# Mutating a nanobody against a DUF503 domain-containing protein

The target, a DUF503 domain-containing protein from Anaerobium acetethylicum: MVTGTAKITMYAPWVHSLKEKRMIVKSVCAKVRNKFNVSISEVEEQDTHQSIVLGLACVTGDAAFADRVIDHVLNFIEEITEAEIVDVKRELL

The starting binder, a 120-residue nanobody (VHH): QVQLQESGGGLVQAGGSLRLSCAASGSISRIKVTGWYRQAPGKEREQVAGIDRFGETNYADSVKGRFTISRDNDTVYLQMNSLKPEDTAVYYCAASLKFHYFLADEMDYWGQGTQVTVSS

Structure prediction before any mutation:
Amino acid sequence: MVTGTAKITMYAPWVHSLKEKRMIVKSVCAKVRNKFNVSISEVEEQDTHQSIVLGLACVTGDAAFADRVIDHVLNFIEEITEAEIVDVKRELL
Amino acid sequence: QVQLQESGGGLVQAGGSLRLSCAASGSISRIKVTGWYRQAPGKEREQVAGIDRFGETNYADSVKGRFTISRDNDTVYLQMNSLKPEDTAVYYCAASLKFHYFLADEMDYWGQGTQVTVSS
Repeated sequence: MVTGTAKITMYAPWVHSLKEKRMIVKSVCAKVRNKFNVSISEVEEQDTHQSIVLGLACVTGDAAFADRVIDHVLNFIEEITEAEIVDVKRELL
Repeated sequence: QVQLQESGGGLVQAGGSLRLSCAASGSISRIKVTGWYRQAPGKEREQVAGIDRFGETNYADSVKGRFTISRDNDTVYLQMNSLKPEDTAVYYCAASLKFHYFLADEMDYWGQGTQVTVSS
């Protein structure tokens, strides 16, 4: 059993309210959960307007597959939002 | 479009060092991953090292501790220390517009290659 995790830091420079930021977070997380069998939520910076930090987790039987799932989620996020991914910290457990 | 130009290959004695350079030009702002691959005659191409746009690096087990990948602006380097005859290969720079961990068949752009020959 392998747990793949990623902490994804994003930046949305046009966002000027927490309401706007939270709409982006809700939309991204819902779309990711709809397409992938993963857990995803905002885990840090909940009180800032332009910074978004998402936590992602998946459980697989194979380390290489966990890495591919994380890759596919990252590429999908770039397709569905204008918020820029600015850092990714990933780990297999 | 992205163009990749490798340099720094050559002949070196076992135990020696070489530094490969990969200069990228064109629409380089969208590159997510740059990596070095190698192919010896009669062998399959293998990943040697990779660096993503956030500076996170990865290495093949066979080169860990001997090779270091780094980036300065639009140039990616591979510092190769403690070279062995089995490191002899054509070395290719490759870049991708998508995130991936270790997939040669997902690289979007390739350089022409530079020969590294390590004599015993």

Residues are numbered sequentially along each chain, with no antibody numbering scheme. Every structure and every effect on binding here is a computed prediction, and none is measured.

The site on the target has a helical part, presenting D67, R68, D71, L74, N75 and E78, and a strand part running from E84 to R90. It is rich in charges of both signs, with hydrophobic side chains at L74, I85, V86 and V88.

In the starting binder, K32 of CDR1 forms a salt bridge with the target's E78. CDR2 meets the strand: R53 hydrogen-bonds to the backbone of I85, F54 lies against I85 through V88, and E56 pairs with K89. CDR3 mostly covers the helical part, with K98 against N75, F99 against L74, N75 and E78, Y101 against D67 and R90, and L103 against R68.

Each step mutates the best design so far, called the reference, and is compared with it. Mutations are always in the binder.

## Step 1: Y101R

The predicted outcome of Y101R for engagement of the target is an improvement. In CDR3, Y101 rests against the target's D67 and R90 and makes a backbone hydrogen bond to D71. Arginine keeps the same neighbors but loses that bond and brings its positive charge close to R90. The binder's E56 also loses its salt bridge with K89.

These contacts do not explain the gain. A cation may suit the acidic surroundings of D67 and D71, although no new salt bridge appears. Y101R joins the reference.

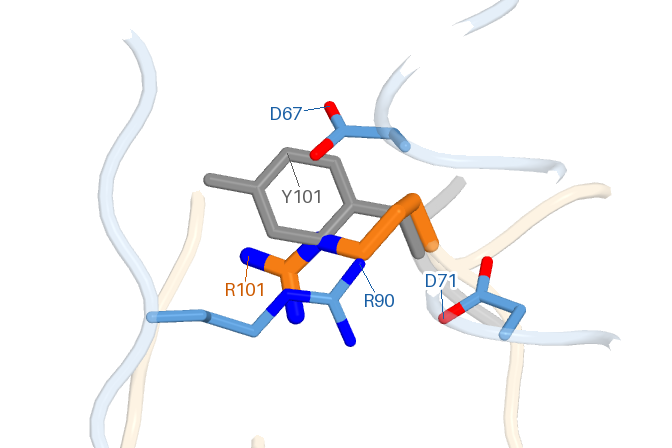
Y101R beside the target's D67, D71 and R90, with the old side chain in gray, the new one in orange and target residues in blue. Throughout, dashed lines are the polar contacts of just the one model drawn; the text goes by what most predictions agree on, which may be fewer bonds.

## Step 2: F54R+E106D

My read on F54R+E106D is a large predicted loss in affinity. In the reference, F54 of CDR2 covers the target's I85 through V88, and E106 of CDR3 forms a salt bridge with R68. The variant cannot be placed reliably on the target, so there are no new contacts to inspect.

Arginine puts a charge on a largely hydrophobic patch, while aspartate shortens the reach toward R68. Either could hurt, and this step cannot separate them. Neither is kept.

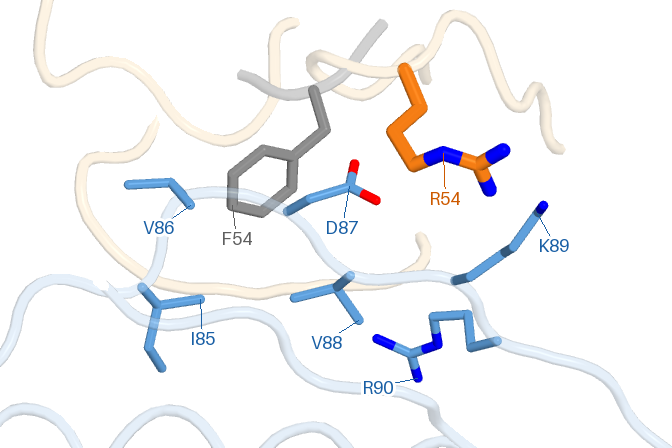
F54R with the target's residues I85 through R90.

## Step 3: F99L+H100N

The F99L+H100N mutant is expected to bind far less avidly than the reference. F99, in CDR3, spreads across the target's L74, N75 and E78. Leucine keeps the backbone hydrogen bond to N75, but its packing shrinks to L74. Position 100 only grazes D71, whether histidine or asparagine.

Elsewhere, the binder's K98 slips off N75 and R53 gains a salt bridge with E78. Losing the broad ring at 99 is a plausible cause, though the two mutations are not tested apart here. The reference stands.

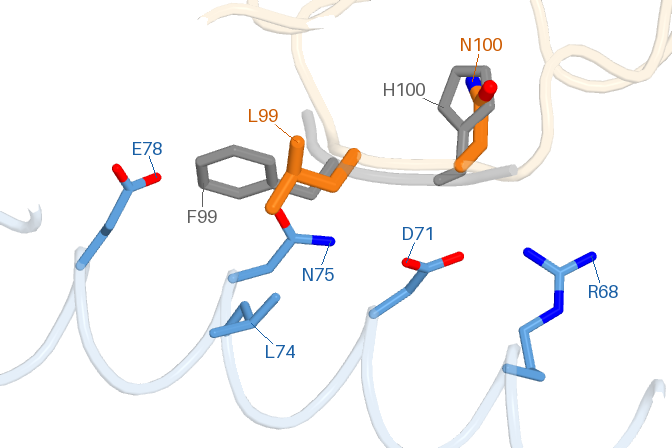
F99L+H100N with the target's R68, D71, L74, N75 and E78.

## Step 4: F54L

The F54L variant is predicted to bind less strongly. Leucine touches the same target residues as phenylalanine, I85 through V88, and the binder's R53 adds a salt bridge with E78, so contacts alone do not account for the loss.

Touching the same residues need not mean fitting them equally well. A flat ring probably covers this stretch of strand better than a smaller, branched side chain. F54 stays.

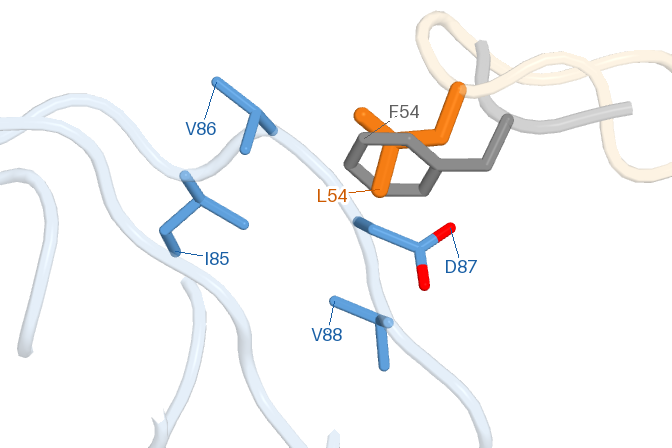
F54L against the target's I85, V86, D87 and V88.

## Step 5: L103R

In the prediction, L103R raises affinity. L103, in CDR3, only brushes the target's R68. Arginine lies against R68 and forms a salt bridge with D71, which probably outweighs having two positive charges close together. Its length lets it offer both a packing surface and a charged tip.

Elsewhere in the binder, E56 regains its salt bridge and packs with K89, E106 comes near the similarly charged D71, and F99 loses contact with E78. The reference now carries Y101R+L103R.

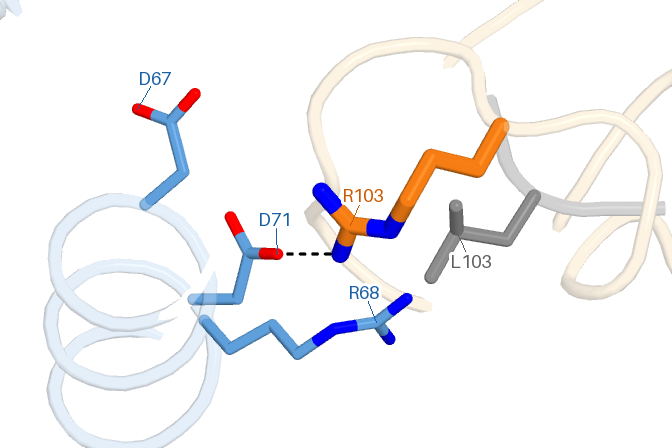
L103R with the target's D67, R68 and D71.

## Step 6: R103W+E106Q

For engagement of the target, the computed outcome of R103W+E106Q is a large loss. Tryptophan sits against the target's A64 and R68 and hydrogen-bonds to D71, but it cannot form arginine's salt bridge. Glutamine at 106 gives up the salt bridge with R68 and hardly reaches that residue.

Both mutations also remove a close approach of like charges, yet the design suffers. This suggests that the ion pairs matter more than those repulsions, without showing which mutation costs more. Both are dropped.

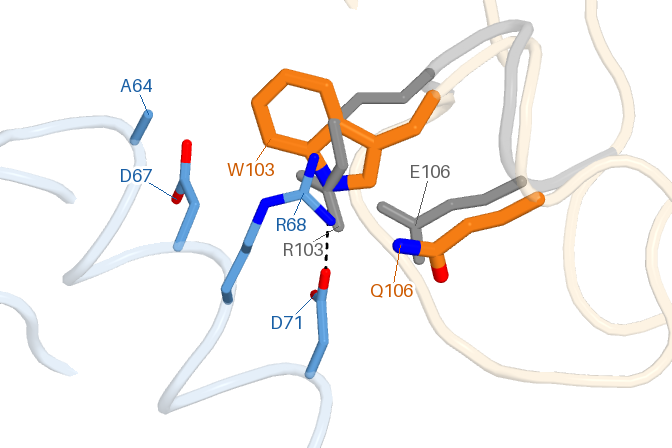
R103W+E106Q with the target's A64, D67, R68 and D71.

## Step 7: K98D

I read K98D as a large drop in predicted affinity. Lysine and aspartate at this CDR3 position both lie against the target's N75, so the direct contact explains little.

The charge reversal is the likelier cause. N75 has D71, E78 and E79 around it, and this acidic surface should welcome lysine and repel aspartate even without a salt bridge. K98 stays.

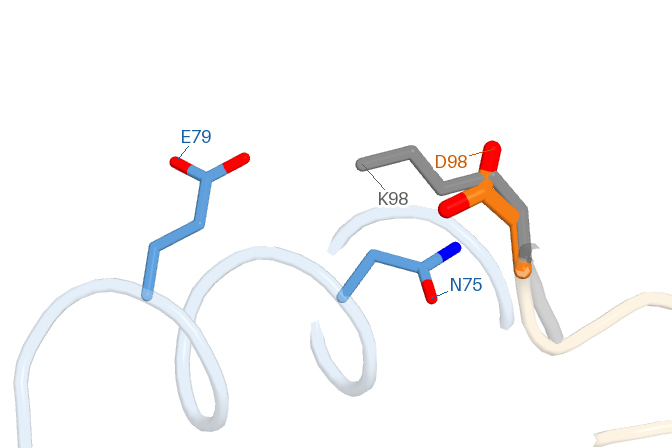
K98D near the target's N75 and E79.

## Step 8: R103S

The R103S mutant should, by the prediction, bind far less avidly than the reference. Arginine's packing with the target's R68 and its salt bridge with D71 both vanish, and serine makes no lasting contact. The binder also loses the pairings of E56 with K89 and E106 with R68.

Serine seems too short to reach, and the wider losses suggest that R103 helps hold the binder in position. The reference is unchanged.

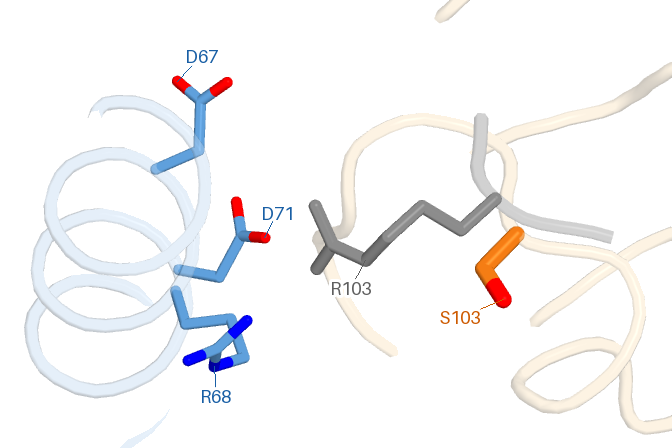
R103S with the target's D67, R68 and D71.

## Step 9: F54R

The F54R variant is expected to bind much less strongly. Where phenylalanine covers the target's I85 through V88, the arginine variant finds no dependable binding arrangement.

This isolates one mutation from step 2 and shows that it is enough for a large loss, leaving the effect of E106D unknown. Although D87 offers a negative charge, the patch appears to need a hydrophobic cover, which leucine supplies in part and arginine poorly. F54 is retained.

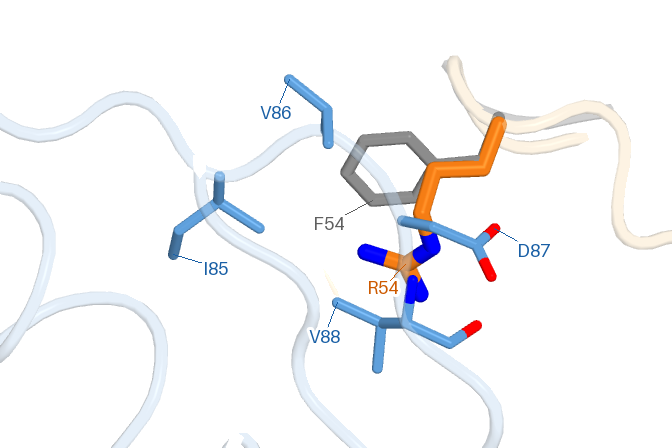
F54R laid onto the earlier design's pose, beside the target's I85, V86, D87 and V88.

## Step 10: K32R+R103I

K32R+R103I sharply lowers the modelled affinity. In CDR1, arginine at 32 preserves lysine's salt bridge with the target's E78. Isoleucine at 103 loses the bridge to D71 and only skims R68. The binder's E56 lets go of K89, while F99 gains contact with D71 and E106 moves away from it.

The loss at 103 fits the serine result and the weaker showing of leucine, but K32R is not tested alone and may contribute. Neither is carried forward.

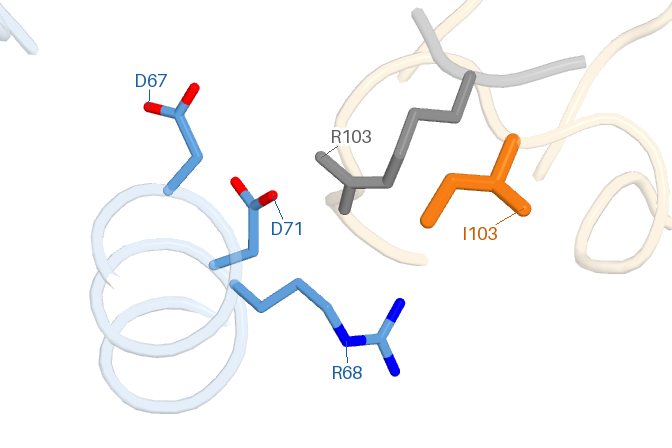
R103I with the target's D67, R68 and D71.

## Step 11: F99T

The predicted outcome of F99T is a large loss of engagement. F99 lies against the target's L74 and N75 and makes a backbone hydrogen bond to N75. With threonine, the position of the binder becomes uncertain.

Threonine has the same backbone groups, so the missing side-chain surface is the likely problem. It is small and partly polar, and its branching may also alter the loop's shape. F99 stays.

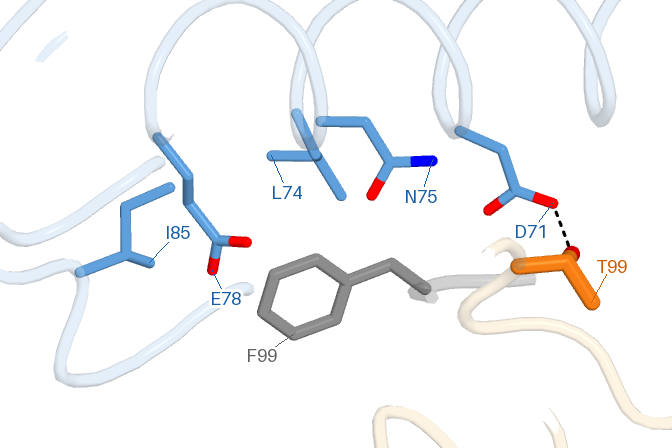
F99T with the target's D71, L74, N75, E78 and I85.

## Step 12: F99K+R101Y

My read on F99K+R101Y is a steep fall in expected affinity. The mutations remove the ring that meets the target's L74 and N75 and the arginine that meets D67 and R90. No trustworthy complex emerges.

R101Y undoes the favorable change of step 1, and a flexible, charged lysine is probably a poor partner for L74. Their shares of the loss are unknown, and both are discarded.

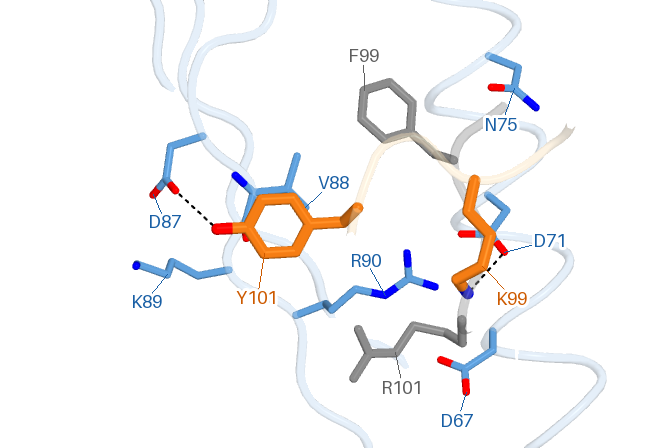
F99K+R101Y with target residues including D67, D71, N75 and R90.

## Step 13: F54R+R101E

The F54R+R101E mutant is predicted to bind far less avidly than the reference. F54 normally covers the target's I85 through V88 and R101 rests against D67 and R90, but this variant has no well-defined placement.

Glutamate could be drawn to R90 or repelled by D67. Since F54R causes a large loss by itself, this step says little about R101E. The reference stands.

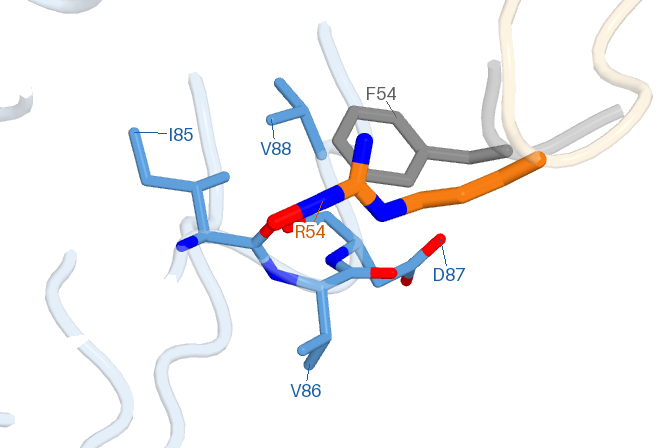
F54R beside the target's I85, V86, D87 and V88.

## Step 14: E56D+F99Y

The E56D+F99Y variant probably binds more strongly, according to the prediction. In CDR2, E56 pairs with the target's K89 but sits near the similarly charged D87. The shorter aspartate makes no persistent contact, shedding both attraction and repulsion. Tyrosine at 99 keeps phenylalanine's packing with L74 and N75 and the backbone hydrogen bond to N75.

No new contact explains the gain, and neither mutation can take sole credit. Still, the K89 salt bridge looks dispensable, and tyrosine preserves the ring at 99. Both join the reference.

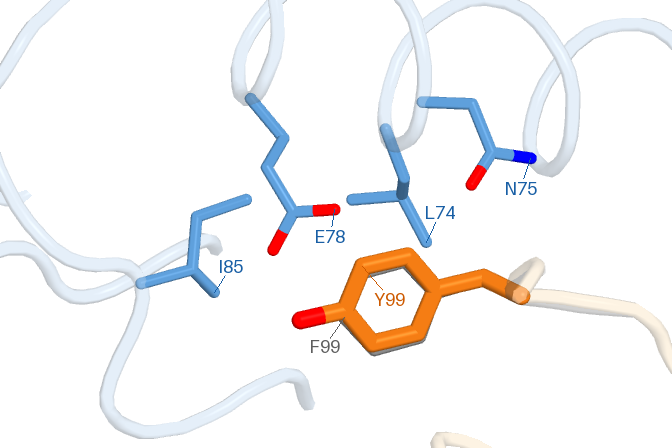
F99Y with the target's L74, N75, E78 and I85.

## Step 15: Y99L

Y99L greatly lowers the computed affinity. Y99 lies against the target's L74 and N75, whereas the leucine variant cannot be docked with any certainty.

Here leucine is tested without the H100N that accompanies it in step 3. Together with the threonine result, this suggests that position 99 needs a broad aromatic face, and that hydrophobicity alone is insufficient. Y99 stays.

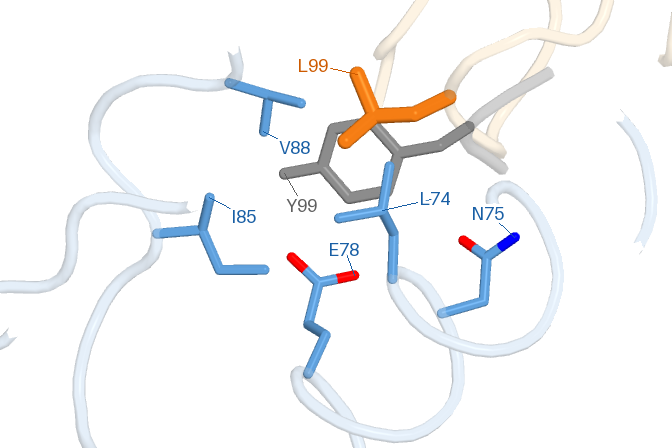
Y99L laid onto the earlier design's pose, with the target's L74, N75, E78, I85 and V88.

## Step 16: S96G+H100N

The modelled outcome of S96G+H100N for engagement of the target is an improvement. Neither CDR3 position changes its own contacts: 96 has no stable contact before or after, and 100 still only grazes the target's D71.

The differences lie elsewhere. The binder's Y99 gains packing with D71 and a hydrogen bond to E78, and R53 regains its hydrogen bond to the backbone of I85. Glycine's flexibility or the smaller asparagine may let the loop settle better, but their effects are not separated. Both enter the reference.

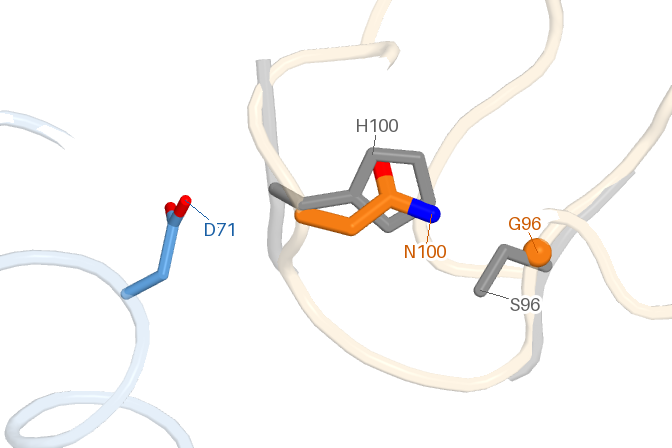
S96G+H100N with the target's D71.

## Step 17: R103S

On this reference, I read R103S as a large loss in predicted affinity. Serine gives up the packing with the target's R68 and the salt bridge with D71, and makes no consistent contact of its own. The binder's K98 also leaves N75, and Y99 leaves D71.

As in step 8, the damage spreads beyond the mutated residue, which supports an anchoring role for arginine. R103 stays.

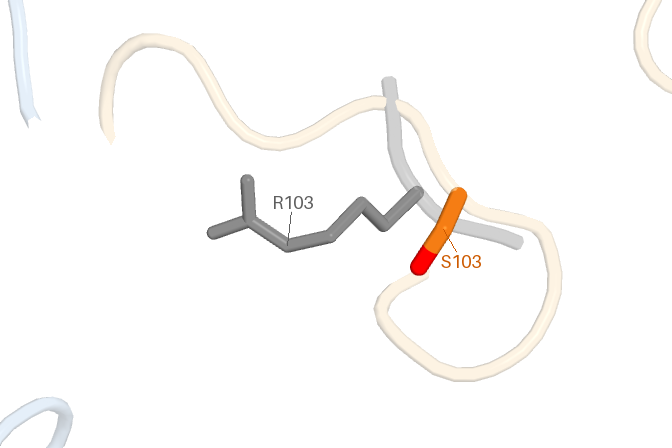
R103S, with the old binder laid onto the new pose and no target residue close enough to be drawn.

## The best design

The best design is the reference from step 16: QVQLQESGGGLVQAGGSLRLSCAASGSISRIKVTGWYRQAPGKEREQVAGIDRFGDTNYADSVKGRFTISRDNDTVYLQMNSLKPEDTAVYYCAAGLKYNRFRADEMDYWGQGTQVTVSS

It carries E56D+S96G+F99Y+H100N+Y101R+L103R. It is predicted to bind far better than the starting nanobody, and its interface is modelled with confidence.

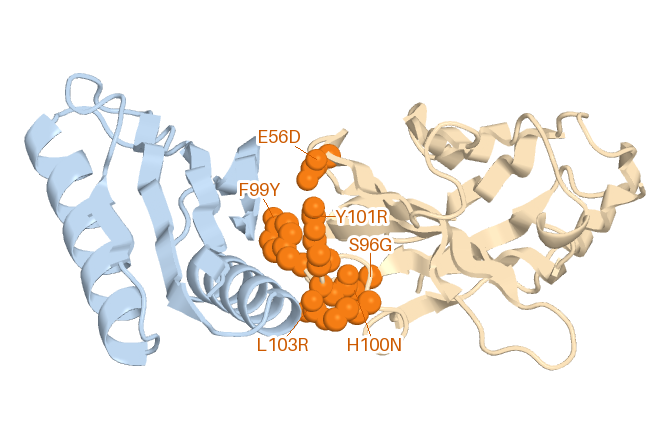
The whole final complex, with the target in pale blue, the binder in pale orange and side chains that differ from the start as orange spheres.

## What this target wants from a binder

The predictions favor two aromatic anchors. Phenylalanine at binder position 54 covers the target's strand from I85 to V88. Tyrosine or phenylalanine at 99 covers L74 and N75, and in the best design the tyrosine also reaches D71 and hydrogen-bonds to E78.

Around these rings, they favor long, positively charged side chains facing the target's acids. The binder's R103 pairs with D71, R101 lies by D67, and K98 meets N75 amid acidic neighbors. R101 and R103 are preferred despite the target's nearby R90 and R68. K32 pairs with E78, and R53 pairs with E84 while bonding to the backbone of I85, although neither is tested in isolation. A salt bridge to K89 appears optional, and glycine at 96 with asparagine at 100 is favored as a pair.

The predictions argue against replacing either ring with leucine, putting arginine at 54 or threonine at 99, making 98 acidic, or trading R103 for a side chain that cannot form its salt bridge with D71.